Interviewer: The target is a bacterial DUF3368 domain-containing protein: MPNWKSTLPSMDKRIVINTGPLIALMRMKALEIPGKLDLTFITPEEVRRELDDGASVGYPPVRPVWLSYQRLQSPLPTLVTSVLDAGEAAVIQLAIDEGIAQVCIDELKGRRMARAVGLKVTGALGLLGKAKREGIISEVRPYLDRALQTGIRYHPDLVQRFLEALGE

The starting nanobody, numbered sequentially like the target, is: QVQLQESGGGLVQPGGSLRLSCAASGFTFGKKIMYWVRQAPEKGLEWVSTIFVAVNKTYYKDSVKGRFTVSRDNAKNTLYLQMNSLKPEDAAQYYCAAYVDIDDEQKLYRGQGTQVTVSS

Backbone model:
């Protein structure tokens, strides 16, 4: 049977990731996990700047070795940046510019915009779920517990459905 | 039920043209990312083109740029591949494909394909 996933590069391997999921993964102590997935993670320079701005308060920069940075081909329209923050807008634009079908965005406005243009949308929890399904981690609950301890709040219904889908 | 059906293949001389069609049903066509892929004998699958149907943005493998054009007709739920200046290396079984979300699981669907033959 032909390997359709390896033939569809804009869908199977490349994914554009936003600031929110990167920060969430760092706080869960899960920042190494996306590098073990069979995915190529790309992010625009706008996200790099947002991450660097966060690091100015004395923490190490979020610069995992598996993350590639890329510049947009065109500046973002001013109207778009008035609705979405620069990182979210740049993630969606980079995905469209490069023909990358999947994005990783946690904030609702960005997720809705990405879906409206036909992108497949996942988030930080979705990446952990994928890692469990691929046997990279055995359970996701310890990472969720870490998220709560660091002040990340997820809607209880989301957490419950996520854990039930994974058998936890 | 998701279905994709390709048509329009045939025999053509080098330099000729063909227009392939892909009729889609069972999903919301107007918001999908659709693909054309091809497979020649004794070769693996090869990506040809991608279209983000919602925004009509298209992408092509370098070897077909300028010769192949993807388009769609949302009223007919149909994807097209116009192939011009055909070469012997374009001969293959051509498939359209899409990922469709079923019960929180993304599943790949494709048609049976349509054969393109380019006489040498």
């Amino acid at each position: 049977m032909p390997n359709w996933k390896s033939t569809l590069p804009s869908m199977d391997k490349r994914i554009v990731i936003n600031t929110g999921p990167l920060i969430a993964l760092m706080r869960m102590k899960a920042l190494e996990i996306p590098g073990k997935l069979d995915l190529t993670f790309i992010t625009p320079e706008e996200v790099r700047r947002e991450l660097d701005d966060g690091a100015s308060v004395g923490y190490p920069p979020v610069r995992p070795v598996w993350l590639s940075y890329q510049r947009l081909q065109s500046p973002l329209p001013t109207l778009v940046t008035s609705v979405l923050d620069a990182g979210e807008a740049a993630v969606i634009q980079l995905a469209i510019d490069e023909g990358i079908a999947q994005v990783c965005i946690d904030e609702l406005k960005g997720r809705r915009m990405a879906r409206a243009v036909g992108l497949k949308v996942t988030g930080a929890l979705g990446l952990l779920g994928k890692a469990k399904r691929e046997g990279i981690i055995s359970e996701v609950r310890p990472y969720l517990d870490r998220a709560l301890q660091t002040g990340i709040r997820y809607h209880p219904d989301l957490v419950q459905r996520f854990l039930e889908a994974l058998g936890e | 039920q998701v279905q994709l059906q390709e048509s329009g293949g045939g025999l053509v001389q080098p330099g000729g043209s063909l227009r392939l069609s892909c009729a889609a049903s069972g999903f919301t066509f107007g918001k999908k990312i659709m693909y054309w892929v091809r497979q020649a004998p004794e070769k693996g699958l090869e990506w040809v083109s991608t279209i983000f149907v919602a925004v009509n943005k298209t992408y092509y493998k370098d070897s077909v740029k300028g010769r192949f054009t993807v388009s769609r007709d949302n009223a007919k739920n149909t994807l097209y591949l116009q192939m011009n200046s055909l070469k012997p290396e374009d001969a293959a079984q051509y498939y359209c494909a899409a990922y469709v979300d079923i019960d929180d699981e993304q599943k790949l669907y494709r048609g049976q394909g349509t054969q393109v033959t380019v006489s040498s």

Designer: All structures and binding effects here are computed, not measured in a laboratory.

Interviewer: The first trial is Y35F/Y99W/L108I. Both binder tyrosines touch target L8 and M11, while L108 meets target W4 and L8. With only these differences, would binding remain the same?

Designer: No, it is predicted to decrease. No reliable pose emerges to show which substitution is responsible.

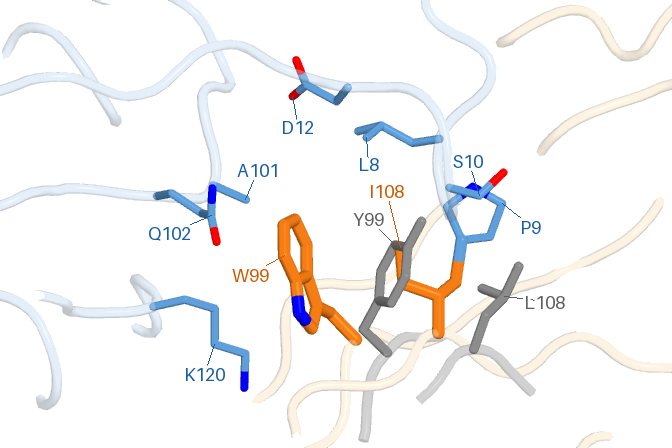
Y99W and L108I near target L8 and A101, with old side chains gray, new ones orange and target residues blue. Throughout, dashed lines are the polar contacts of just the one model drawn; a bond that most other predictions lack is treated as absent in the text.

Interviewer: In K57H/Q106E, K57 grazes target I96 and Q106 rests against target K120. Is this affinity-enhancing, affinity-reducing or neutral?

Designer: Affinity-reducing, by prediction. Glutamate could in principle pair with that lysine, but the variant's contacts are uncertain.

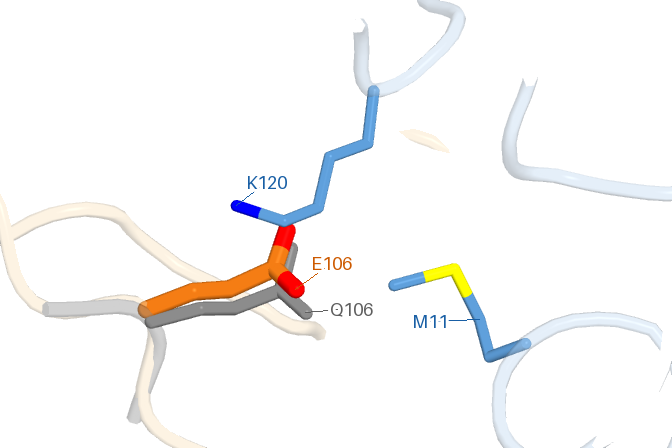
Q106E beside target K120, overlaid on the parent's pose.

Interviewer: F52 in CDR2 lies against target I96, G99 and L119; K57 and A97 brush target I96 and W4, respectively. Does F52Y/K57L/A97V improve binding?

Designer: No, predicted binding is far worse. A hydroxyl may suit F52's largely nonpolar patch poorly, though that substitution is not isolated.

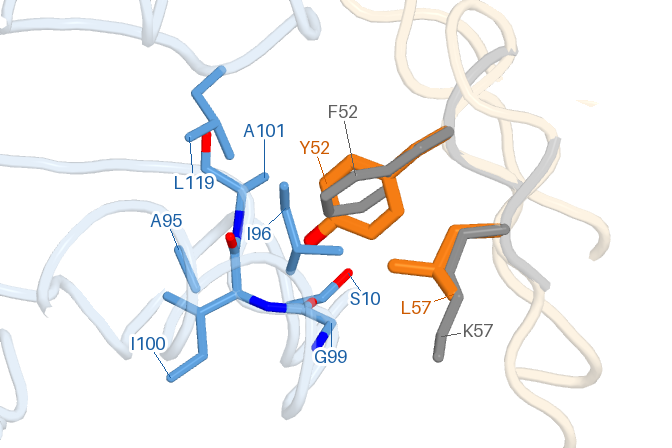
F52Y and K57L near target I96 and L119, overlaid on the parent's pose.

Interviewer: K57Y/Y99E/L108M changes the lysine near target I96 and two residues touching target L8. Does it lose affinity?

Designer: Yes, a large loss is predicted. Replacing an aromatic ring with a charge beside hydrophobic residues could be costly, but no dependable pose confirms this.

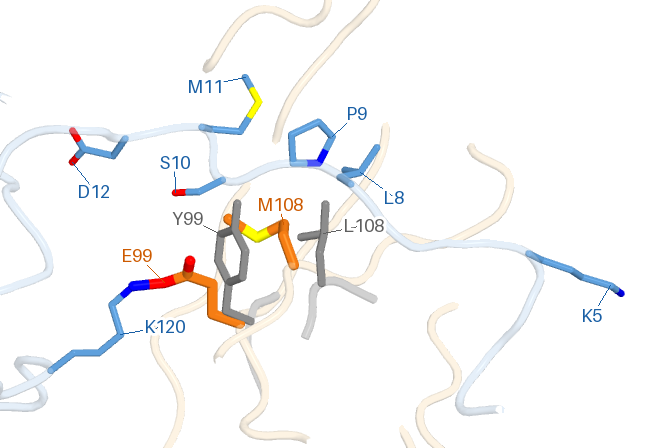
L108M and Y99E near target L8 and M11.

Interviewer: A97 skims target W4, and L108 contacts target W4 and L8. Is binding diminished in A97G/L108V?

Designer: Yes, computed binding is diminished. Both side chains shrink, which may weaken hydrophobic packing.

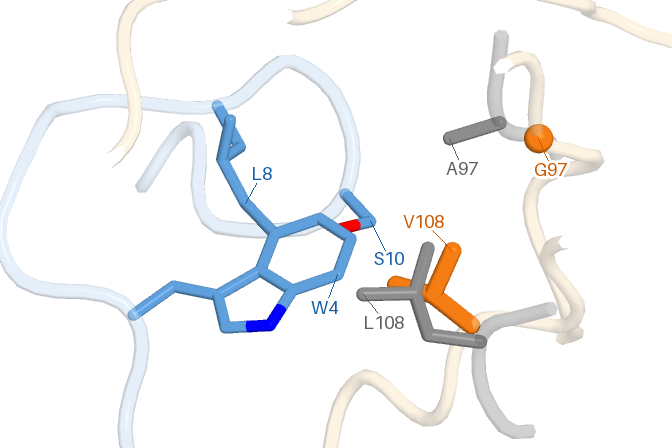
L108V and A97G near target W4 and L8.

Interviewer: F52N/A54L/L108I alters the ring on target I96, the alanine on target V117 and the leucine on target L8. Is it worse than the parent sequence?

Designer: Yes, it is predicted to bind worse. Losing the aromatic ring is a plausible cause, though the new arrangement is unclear.

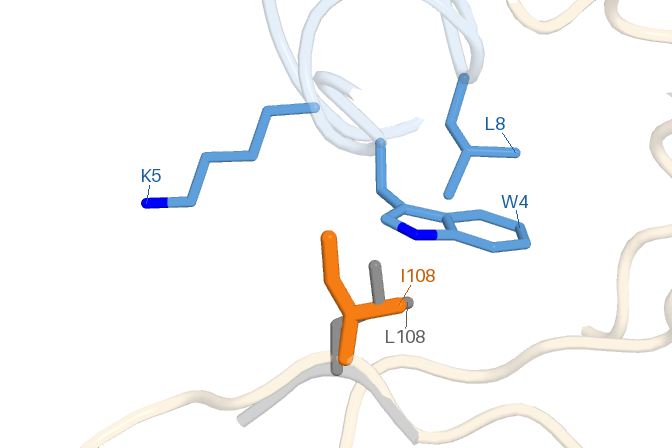
L108I near target W4 and L8, overlaid on the parent's pose.

Interviewer: K31 grazes target G118, I33 contacts target A101 and G118, and D103 has no steady partner. Would K31G/I33V/D103Y leave binding unchanged?

Designer: No, it is expected to decrease, for reasons the structure leaves open. The starting design remains the parent sequence.

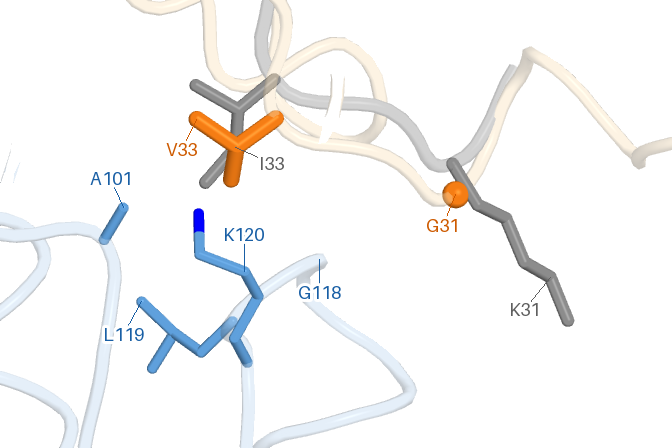
I33V and K31G near target A101 and G118.

Interviewer: K31N/I33V/Y59H changes the same CDR1 positions plus Y59, which touches target G99 and hydrogen-bonds to target I96's backbone. How would you classify it?

Designer: Affinity-enhancing in the prediction, so it becomes the parent sequence. H59 hydrogen-bonds to the backbones of target I96 and G99 and touches target E98. N31 bonds to target A116's backbone and pairs main chain to main chain with target G118, which V33 still touches.

Elsewhere, Q106 gains a bond to target L119's backbone, while Y35 loses target M11 and A54 loses target V117. Compact polar side chains satisfying exposed backbone groups may explain the gain, but no substitution earns sole credit.

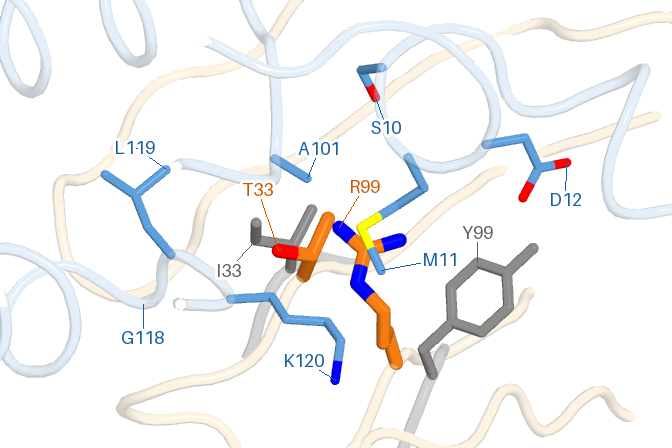
Y99R and I33T near target M11 and A101, overlaid on the starting design's pose.

Interviewer: Just before that change of parent comes I33T/A97G/Y99R, made from the starting design. There, I33 touches target A101 and G118, A97 skims target W4, and Y99 meets target L8 and M11. Does it bind better than the start?

Designer: No, it is predicted to bind worse and is dropped. Polar and charged replacements may fit these nonpolar contacts poorly. K31N/I33V/Y59H is what carries forward.

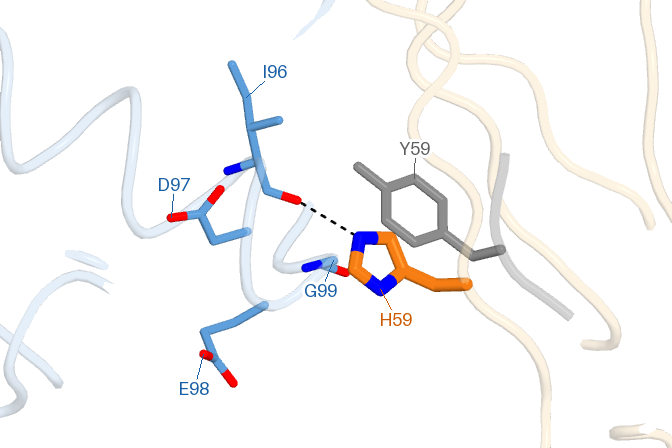
Y59H beside target I96, D97, E98 and G99.

Interviewer: Q106 now touches target K120 and bonds to the backbones of target L119 and V121; K107 has no steady contact. Does Q106M/K107N lose affinity?

Designer: No, it gains predicted affinity and is kept. The pose shifts: M106 lies against target K120 without those bonds, N107 reaches target T7, and Y99 gains target A101. Framework V37 and Y95 leave target W4, and L45 leaves target T7. The benefit may come from this overall repositioning.

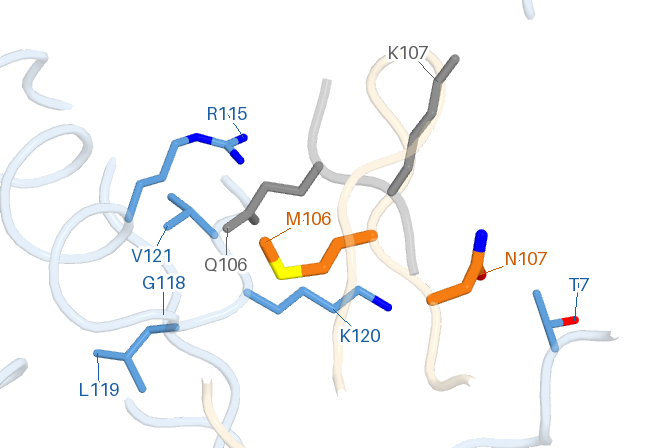
Q106M and K107N near target T7 and K120.

Interviewer: Y99 now hydrogen-bonds to target S10 and touches target A101, D101 grazes target R115, and L108 has packing and a backbone bond with target L8. Is binding diminished in Y99R/D101F/L108I?

Designer: Yes, sharply, according to the prediction. Arginine may replace the tyrosine poorly, and phenylalanine removes a negative charge near target R115, but the pose is too uncertain to tell.

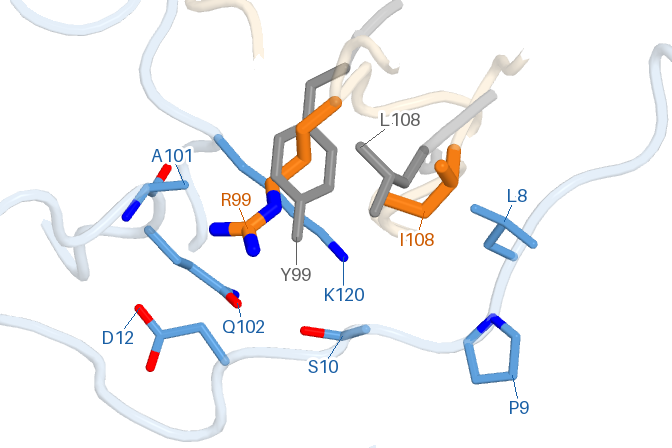
Y99R and L108I near target L8, S10 and A101, overlaid on the parent's pose.

Interviewer: N31 bonds to target G118, H59 to target I96 and G99, and N107 touches target T7. Is N31D/H59Y/N107K worse than the parent sequence?

Designer: Yes, modelled binding is far worse. It reverses two retained substitutions and adds a charge in CDR1, possibly disturbing several contacts together.

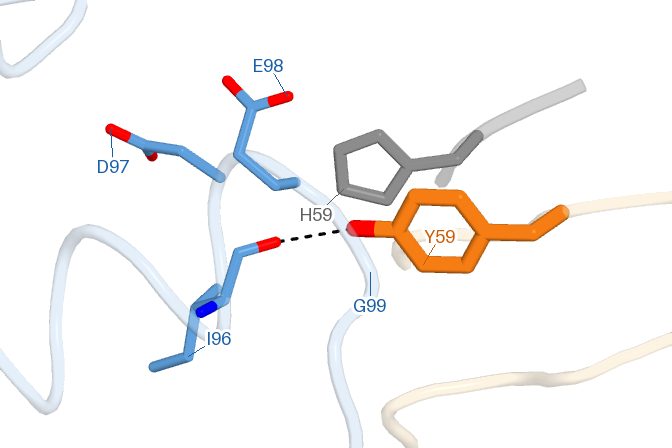
H59Y beside target I96 through G99.

Interviewer: Y35 now only brushes target A101, D104 has no steady partner, and L108 sits against target L8. Would binding stay the same with Y35V/D104G/L108I?

Designer: No, it is predicted to increase, and all three carry forward. I108 keeps the packing and backbone bond with target L8 and adds target S10. V35 and G104 make no steady contact, so any contribution is probably indirect. L108I also appears in losing variants, so its value may depend on context.

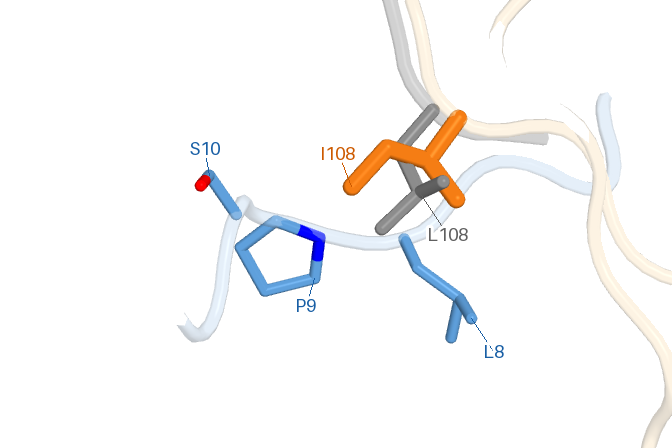
L108I beside target L8, P9 and S10.

Interviewer: A54 grazes target A116, and M106 rests on target L119 and K120. Is A54L/M106Q enhancing, reducing or neutral?

Designer: It enhances computed affinity and becomes the parent sequence. L54 reaches target V117, a natural hydrophobic pairing. Q106 touches target K120 and hydrogen-bonds to its backbone, which methionine's side chain is poorly equipped to do. Glutamine's return suggests the earlier gain need not have come from methionine.

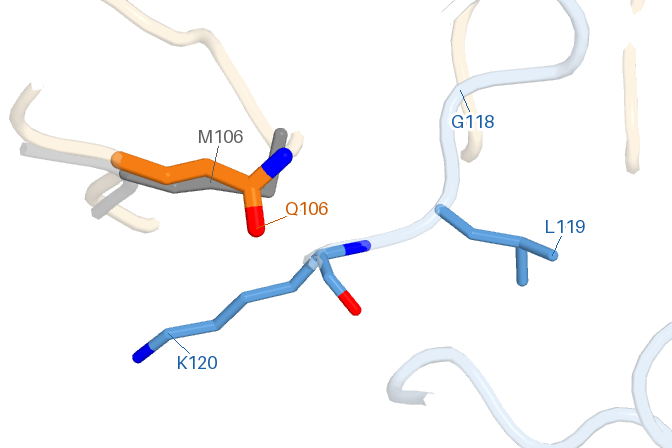
M106Q beside target G118, L119 and K120.

Interviewer: Y99 contacts target A101, while I108 touches target L8 and S10 and bonds to that leucine's backbone. Does Y99S/I108T make binding better?

Designer: No, predicted binding is far worse. S99 merely grazes target K120. T108 still touches target L8, but its backbone bond moves to target S6. R110 loses its own bond to that serine, and Y109 loses target T7. The smaller, polar side chains may let this stretch slip out of register.

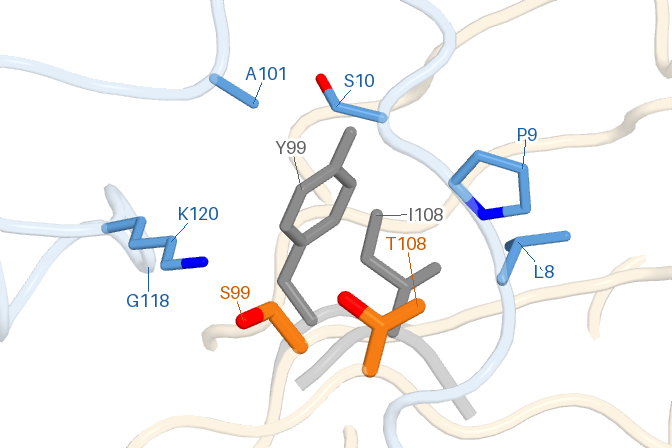
I108T and Y99S near target L8, A101 and K120.

Interviewer: Which design is best overall?

Designer: The one carrying K31N/I33V/Y35V/A54L/Y59H/D104G/K107N/L108I, predicted to bind far better than the start, with a confidently modelled interface: QVQLQESGGGLVQPGGSLRLSCAASGFTFGNKVMVWVRQAPEKGLEWVSTIFVLVNKTHYKDSVKGRFTVSRDNAKNTLYLQMNSLKPEDAAQYYCAAYVDIDGEQNIYRGQGTQVTVSS

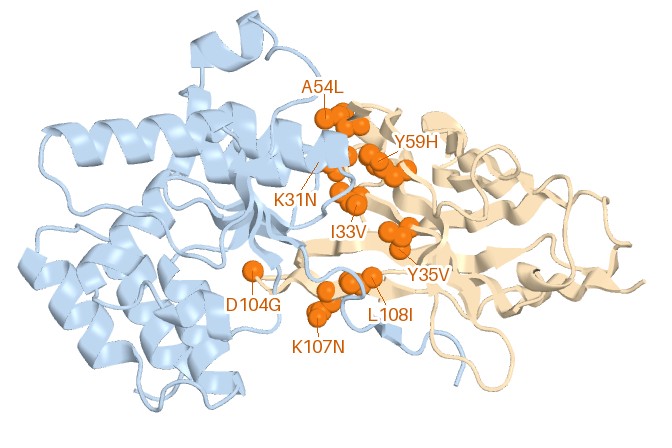
The final complex, with the target pale blue, the binder pale orange and side chains differing from the start as orange spheres.

Interviewer: What does this target want from a binder?

Designer: The predictions favor polar side chains that hydrogen-bond to its backbone: N31 at target A116, H59 at target I96 and G99, and Q106 at target K120. Hydrophobic packing complements them, with F52 on target I96 and L119, L54 on target V117, Y99 on target A101, and framework V37 and L45 on target M11. D101 forms a salt bridge with target R115.

Binder residues 107 to 110 run along target S6 to S10, with hydrophobic I108 on target L8 and backbone bonds from I108 and R110.

The predictions argue against replacing F52 or Y99, or shrinking position 108. Every variant doing so fares worse, though always with other substitutions alongside.